Designing a minibinder against a Citrobacter fimbrial biogenesis chaperone

The target is a fimbrial biogenesis chaperone from Citrobacter.

Target sequence: MKSCTTNGIVAASLSLLLSSGTAAFASANDSNGGVGLGATRLVYHESDKQISLSLRNTSAQTPFLVQSFVLSSAQTKTEDFVVTPPLFLLKTQRENLIRIMYVGPELPKDRESLFYVSSRAIPSTEKNDGGTNQLKIAVQSVIKMFWRPDNLPISISNAPAALRCSYSGSDILVDNPSPYFITLTQMKVGTQALKNEMIAPKSQHTFKVPHQVTGKLMYRTINDYGAITEELECKS

Starting binder sequence: MSKELVKKVKKKVKLSDGGKLKVKVLLYETDDESIILEIYLKIKRNGKIEKYFIKRIYPSGKVKVEVLAENRIIKVL

Computed backbone of the complex, before any changes:
């Protein structure tokens, strides 16, 4: 209902701003709707012929033109995957699947490879210009996609506990010896919270901690399903 | 579930009729990498001020935001 929000009456816009923003989780049908992705990450197994991702339009009034594509680890568009359909109209309160198929060159078989899936949602409106310009918000959502070889030597469930830490001054070096990307969340040292970070397979990342903060790094991870796992202490 | 502000972007755009558009975007990431997007728009034109606020929650770890105004694409985030 674009006419309701684009009405030039200033008093109505202030009331709308306060009432529309806080209930998004509680009522999808009543929220300021748009196109949502059905996952926060995807895993593409080496043996997969294709995978699917759901896209849902929670708007009661606005259809969206949705363009979907894959990005490389450098976050540039890649043709290593085919997305079907690459462009479609997602009608109000509908859900549709896109299919993602790997067609690129052979990837390393000893570790995960990182890609991203991007979906750009553009409001679809009839262009009957009565001399009034419309303001449209296009949002592009980007999620991680891990290409995962079939024969990795440890399971993904054991990879979070394999992290190792070295402490030097205000630096904490976290080593990920596993063949998986590990997403760290709810990290803390003492009372100091640290920002989320993802550590690549067989790679390291250094965190800086304010000088007055002491203690061991505590962390959780995000699993394949987007769930936060149990808290772990990073071992030396 | 706590949230953390991870990006704040402000843009100002002159409109063709002499008006001004201000866009402020706040991006929060929750502990599970969901995204909370807050967009504030302020339009000053022809002696009038219009304000809009949009809040959306996404299950993605990144979002990009564009504003289409006067058939122009303004990249914000």
């Amino acid at each position: 209902m674009k006419s309701c929000t684009t009405n030039g009456i200033v008093a109505a816009s202030l009331s709308l701003l306060l009432s529309s923003g806080t209930a998004a989780f509680a009522s999808a049908n009543d929220s300021n709707g748009g196109v949502g992705l059905g996952a926060t990450r995807l895993v593409y197994h080496e043996s997969d012929k294709q995978i699917s991702l759901s896209l849902r339009n929670t708007s009661a009034q606005t259809p969206f033109l949705v363009q979907s594509f894959v990005l490389s680890s450098a976050q540039t568009k890649t043709e290593d995957f085919v997305v079907t359909p690459p462009l479609f109209l997602l009608k109000t309160q509908r859900e549709n699947l896109i299919r993602i198929m790997y067609v690129g060159p052979e990837l390393p078989k000893d570790r995960e490879s990182l890609f991203y899936v991007s979906s750009r949602a553009i409001p679809s409106t009839e262009k009957n210009d009565g001399g009034t310009n419309q303001l449209k918000i296009a949002v592009q959502s980007v999620i991680k996609m891990f290409w995962r070889p079939d024969n990795l030597p440890i399971s993904i469930s054991n990879a979070p506990a394999a992290l190792r830490c070295s402490y030097s001054g205000s630096d904490i070096l976290v080593d990920n010896p596993s063949p998986y990307f590990i997403t760290l969340t709810q990290m803390k040292v003492g009372t100091q919270a640290l920002k989320n970070e993802m550590i690549a397979p067989k790679s390291q990342h250094t965190f800086k901690v304010p000088h007055q903060v002491t203690g061991k790094l505590m962390y959780r991870t995000i699993n394949d399903y987007g769930a936060i796992t149990e808290e772990l202490e990073c071992k030396s | 579930m706590s949230k953390e502000l991870v990006k704040k972007v402000k843009k100002k755009v002159k409109l063709s009729d002499g008006g001004k558009l201000k866009v402020k975007v706040l991006l929060y990431e929750t502990d599970d990498e969901s995204i909370i997007l807050e967009i504030y728009l302020k339009i000053k034109r022809n002696g009038k001020i219009e304000k809009y606020f949009i809040k959306r929650i996404y299950p993605s770890g990144k979002v990009k935001v564009e504003v289409l105004a006067e058939n122009r694409i303004i990249k914000v985030l």

All structures and effects described here are predictions from a structural model and have not been verified by measurement.

1. The first design makes L37K, F53L and E66K in the starting binder. L37, in strand 3, rests on target V139, and F53, in strand 4, has no lasting contact. E66, in strand 5, forms a salt bridge with target R120 and pairs backbones with A138. When it comes to these substitutions, predicted binding stays about where it was. K37 keeps target V139 and hydrogen-bonds to S141, L53 grazes target A28, and K66 disengages. The binder adopts a different pose, which may offset the lost salt bridge. The starting design remains the current lead.

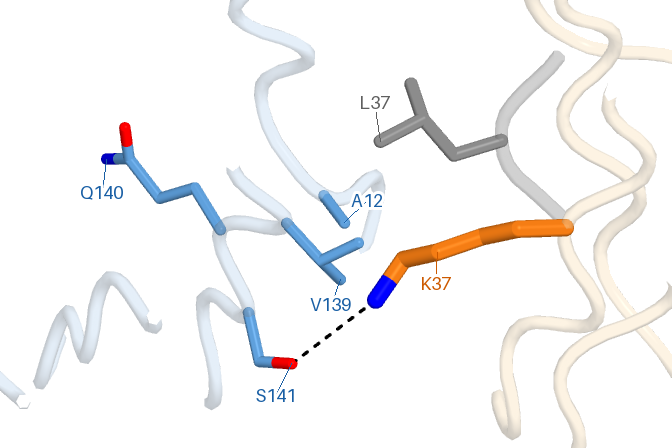
L37K near target V139, Q140 and S141, with the old side chain gray, the new one orange and target residues blue. Here and below, any dashes link polar atoms that lie close in one sampled model; some don't hold up in repeat predictions, and the text doesn't count them.

2. Next come D31N and E33A. Binder loop residue D31 hydrogen-bonds to target T185 and Q186, while E33, in strand 3, forms salt bridges with target R41 and K144 and touches I222. Engineered into the current lead, the pair greatly loosens predicted binding. The model cannot place the binder reliably. Removing negative charge beside a basic patch is a plausible cause, though neither substitution is tested alone. Both are dropped.

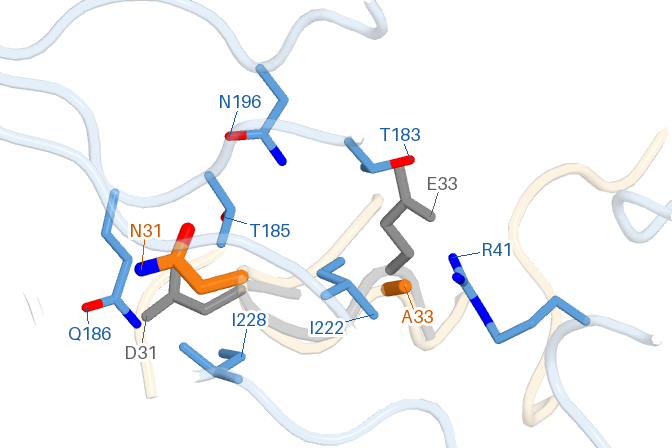
D31N and E33A with target R41, T185, Q186 and I222.

3. L68P alters binder strand 5, where leucine lies against target K136 and pairs with its backbone. Introducing it leaves predicted affinity essentially unchanged. The pose shifts, P68 meets target L135, and binder L37 leaves target V139. Proline has no amide hydrogen to donate and the pairing disappears, so this end of the strand seems forgiving. The current lead stands.

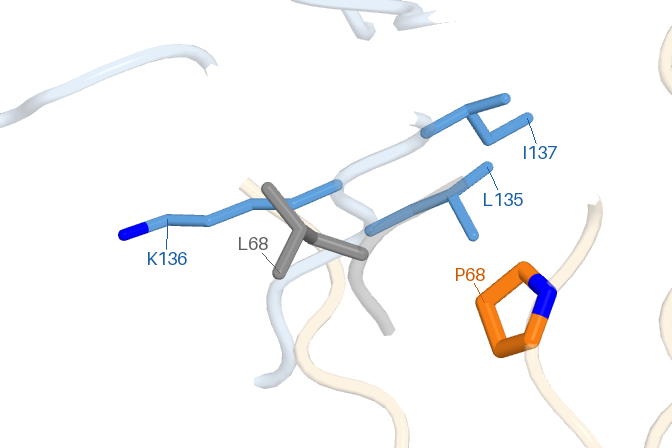
L68P beside target L135, K136 and I137, with the old binder laid onto the new pose.

4. This design combines I57R and K64Y. Binder I57, in strand 4, has no stable partner, while K64, in strand 5, touches target Q140 and pairs with its backbone. Against the target, this form is predicted to perform better than the current lead, and replaces it. Y64 keeps those contacts and adds target V142, and a shift in pose brings binder Y52 onto target A26. R57 finds no steady partner. The broad aromatic ring may explain the gain, but its effect is not isolated.

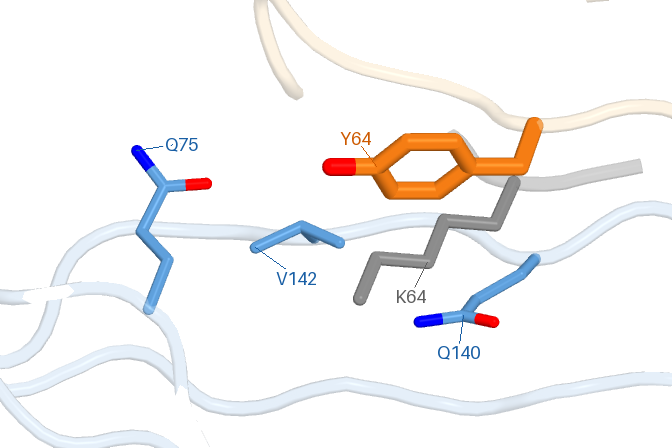
K64Y with target Q75, Q140 and V142.

5. Y52M and I54W in strand 4 come with L68T. Binder Y52 contacts target A26, I54 grazes target L14 and I137, and L68 pairs with target K136. If these are introduced, binding is expected to stay about the same. M52 reaches target L135, W54 covers target S31, I137 and V139, and T68 keeps the backbone bond but loses the packing. Added contacts evidently need not improve a design, and the current lead is kept.

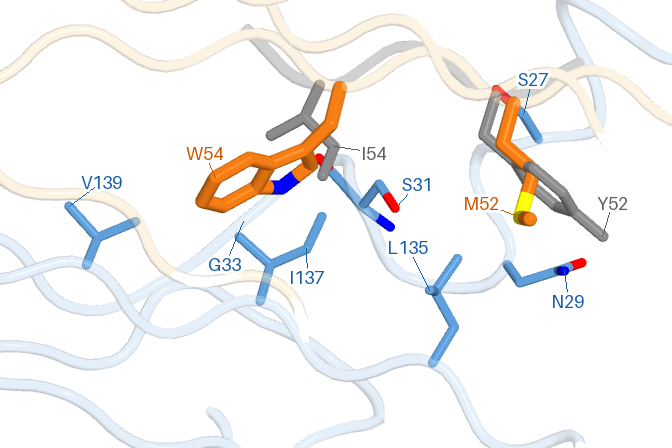
Y52M and I54W near target S31, L135, I137 and V139.

6. The next substitutions are E33I and K55N. Binder E33 bridges to target R41 and K144 and touches T183 and I222, while K55, in strand 4, brushes target S31. With this pair, predicted binding gets worse. I33 settles on target I228 in a shifted pose, N55 makes only glancing contacts, and binder D31 loses target T185 and Q186. As in design 2, the likely cost is the missing carboxylate at position 33. Neither substitution is kept.

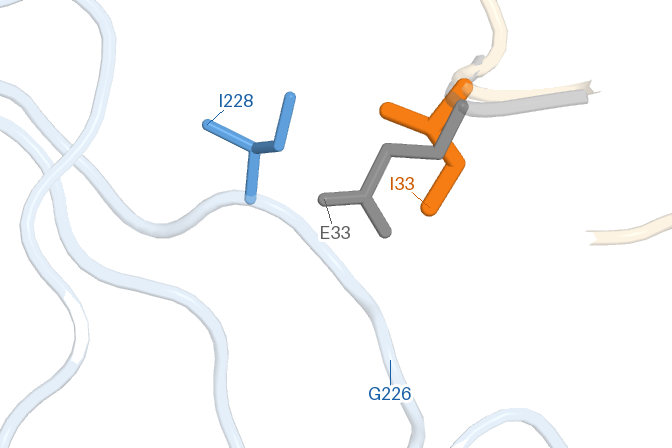
E33I near target G226 and I228, with the old binder laid onto the new pose.

7. K55L, P59Y and K62R span binder strands 4 and 5. K55 brushes target S31, P59 sits on target A39 and T40, and K62 hydrogen-bonds to target Q75 and pairs with V142. Engineered into the current lead, the trio tightens modelled binding and is carried forward. Y59 lies on target V139, R62 keeps the backbone pairing, and L55 has no lasting contact. The pose shifts, bringing binder R57 onto target G34 while binder Y52, R56 and Y58 lose contacts. An aromatic ring suits a hydrophobic valine, but the gain may come from the whole rearrangement.

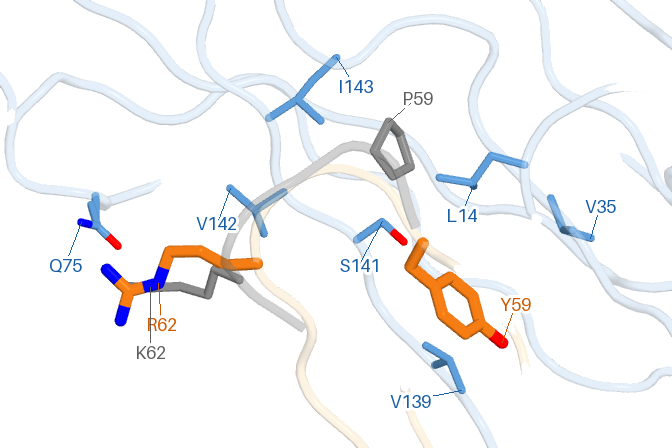
K62R and P59Y with target Q75, V139 and V142.

8. This design makes V23I in strand 2, with L68E and A69V in strand 5. Binder V23 has no steady target partner, L68 pairs with target K136, and A69 scarcely reaches target Q134 and L135. Introducing them increases predicted affinity, giving a new current lead. V69 now presses against target L135, E68 keeps the leucine's contacts, and I23 stays uninvolved. Fuller hydrophobic packing may help, as may an acid near target K136, although no salt bridge appears there.

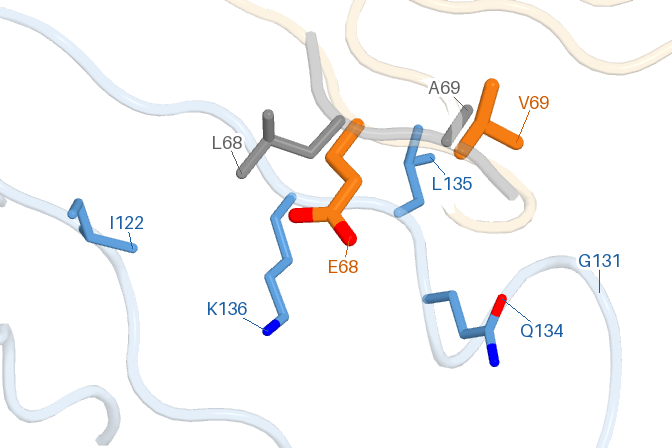
L68E and A69V beside target Q134, L135 and K136.

9. R57I, R62K and V63P follow. Binder R57 lies along target G33 and G34, hydrogen-bonding to the G33 backbone. In strand 5, R62 pairs with target V142 and V63 touches target V139. This form is predicted to perform far worse than the current lead, and is discarded. I57 disengages, K62 and P63 only graze the target, and the shifted binder loses further packing on target I137 and V139. Proline probably disturbs the paired strand more here than at position 68, though losing R57 may also matter.

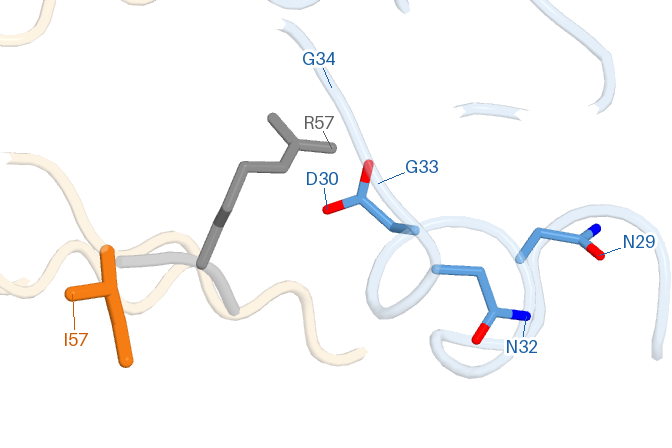
R57I near target N32, G33 and G34.

10. F53L and I54V shrink neighbouring side chains in binder strand 4. F53 rests on target I137, and I54 just reaches target N32. If both are introduced, binding is expected to improve, so this becomes the current lead. L53 meets F25 in a target helix, and V54 brushes target I137. As the pose shifts, binder V67 gains target L135 and binder L41 leaves target I137. Smaller side chains may let the binder seat better, but F53L was also part of the neutral design 1, so context probably matters.

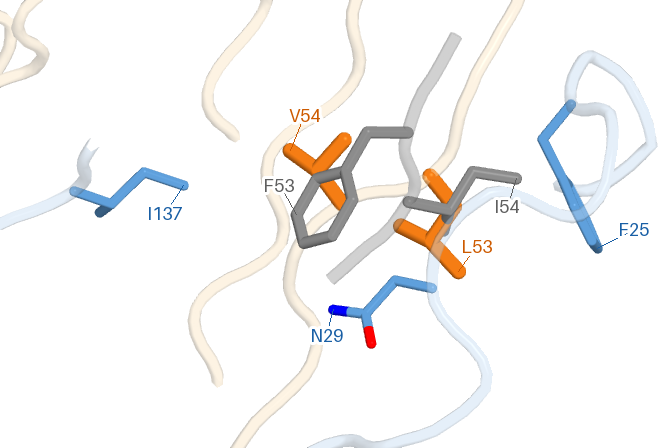
F53L and I54V with target F25, N29 and I137, with the old binder laid onto the new pose.

11. Next are L41Q, S60R and E68Y, in binder strands 3, 4 and 5. L41 contacts target L135, S60 contacts target T40, and E68 pairs with target K136. With these substitutions, predicted binding gets much worse. Q41 and R60 lose their partners in a different pose. Y68 touches target I122, P123, K136 and A138 and hydrogen-bonds to the P123 backbone, but no longer pairs with K136. These contacts apparently cannot make up for what is lost, including the hydrophobic packing at position 41. The current lead stays.

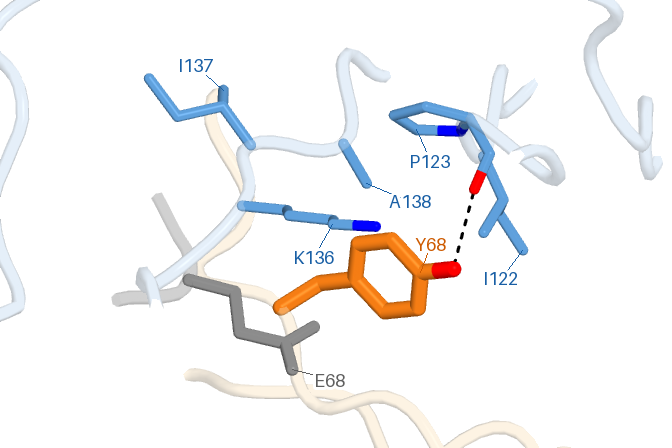
E68Y among target I122, P123, K136 and A138.

12. D32L and V63L change a binder loop residue touching target I228 and a strand 5 residue touching target V139. Introducing them leaves computed affinity about the same. L32 still touches target I228, while L63 moves to target S141 in a shifted pose. Unlike its neighbour E33, binder D32 makes no salt bridge, which may be why its charge seems dispensable. Neither substitution is carried forward.

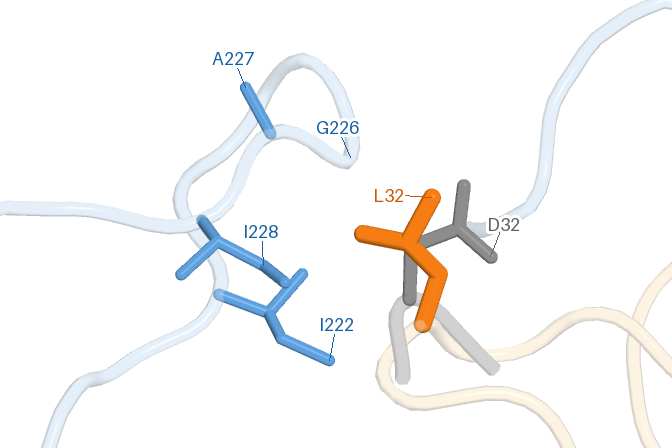
D32L near target I222, G226, A227 and I228.

13. S34R replaces a serine in binder strand 3 that has no stable contact. Against the target, this form is predicted to outperform the current lead, and takes its place. R34 reaches target T40, and the pose shifts so that binder E33 also packs against target K144. Here the credit belongs to a single substitution. Arginine's length probably spans a gap that serine cannot.

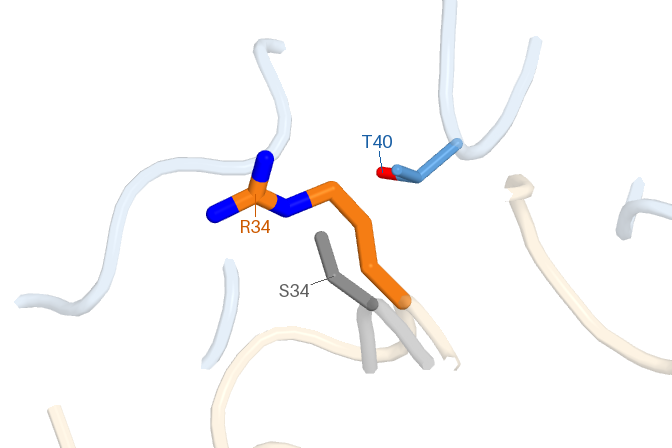
S34R with target T40.

14. This design makes V54I, R56M and E70A. In binder strand 4, V54 skims target S31, L135 and I137, and R56 pairs backbones with target S31. Binder loop residue E70 leans on target T132. If these are introduced, binding is expected to weaken sharply. I54 contacts target L135, M56 keeps the pairing, and A70 only grazes target N133 and Q134. The pose shifts, and binder V65 and V67 lose target V139 and L135. That loosening of strand 5 may explain the drop, but the contacts do not identify which substitution causes it. None is kept.

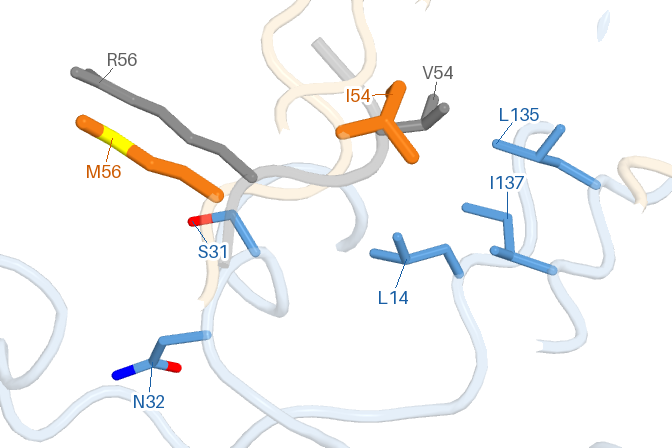
V54I and R56M near target S31, L135 and I137.

15. Y59Q comes with E66S. Binder Y59 covers target V139, while E66 bridges to target R120 and pairs with A138. Together, these substitutions make predicted binding worse, and the current lead stands. Q59 keeps target V139 and hydrogen-bonds to S141, while S66 retains only the backbone pairing. Binder L55 leaves target I137, and binder V63 and V65 leave target V139, although binder L37 gains it. Lost packing and the lost salt bridge may both contribute, but design 1 tolerates losing that bridge in another pose.

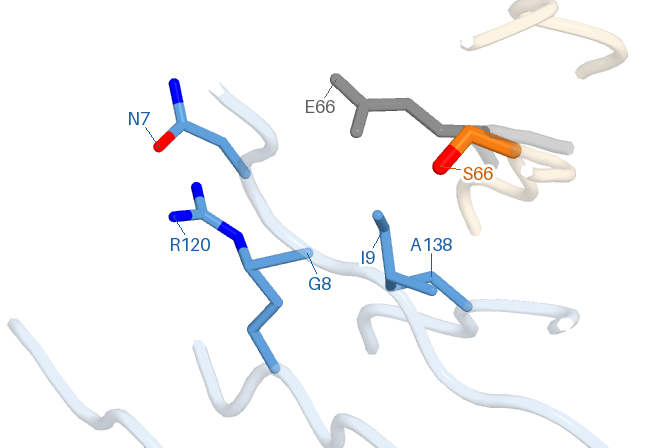
E66S with target R120 and A138.

Design 13 is the best overall, with a confidently modelled interface and far better predicted binding than the start. It carries V23I, S34R, F53L, I54V, K55L, I57R, P59Y, K62R, K64Y, L68E and A69V.

Final binder sequence: MSKELVKKVKKKVKLSDGGKLKIKVLLYETDDERIILEIYLKIKRNGKIEKYLVLRRYYSGRVYVEVEVENRIIKVL

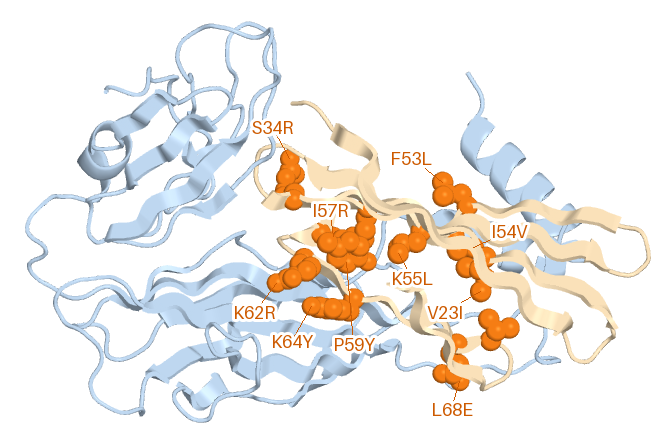
The final complex, with the target pale blue, the binder pale orange and side chains that differ from the start as orange spheres.

The predictions favor a binder that extends the target's sheet, with binder positions 62, 64, 66 and 68 pairing backbones with target V142, Q140, A138 and K136. Tyrosine suits position 64, and glutamate suits 66 and 68, near target R120 and K136. The intervening target residues L135, I137 and V139 favor hydrophobic cover, supplied by binder I39, L41, L55, Y59, V63, V65 and V67.

A second anchor favors glutamate at binder position 33, facing target R41 and K144, with hydrogen bonding from binder D31 and a long arginine at 34 reaching target T40. Modest aliphatic side chains suit binder positions 53 and 54. The predictions argue against neutralizing position 33, placing proline at 63, making 41 polar, or pulling strand 5 off its hydrophobic partners, although each warning rests on substitutions made in combination.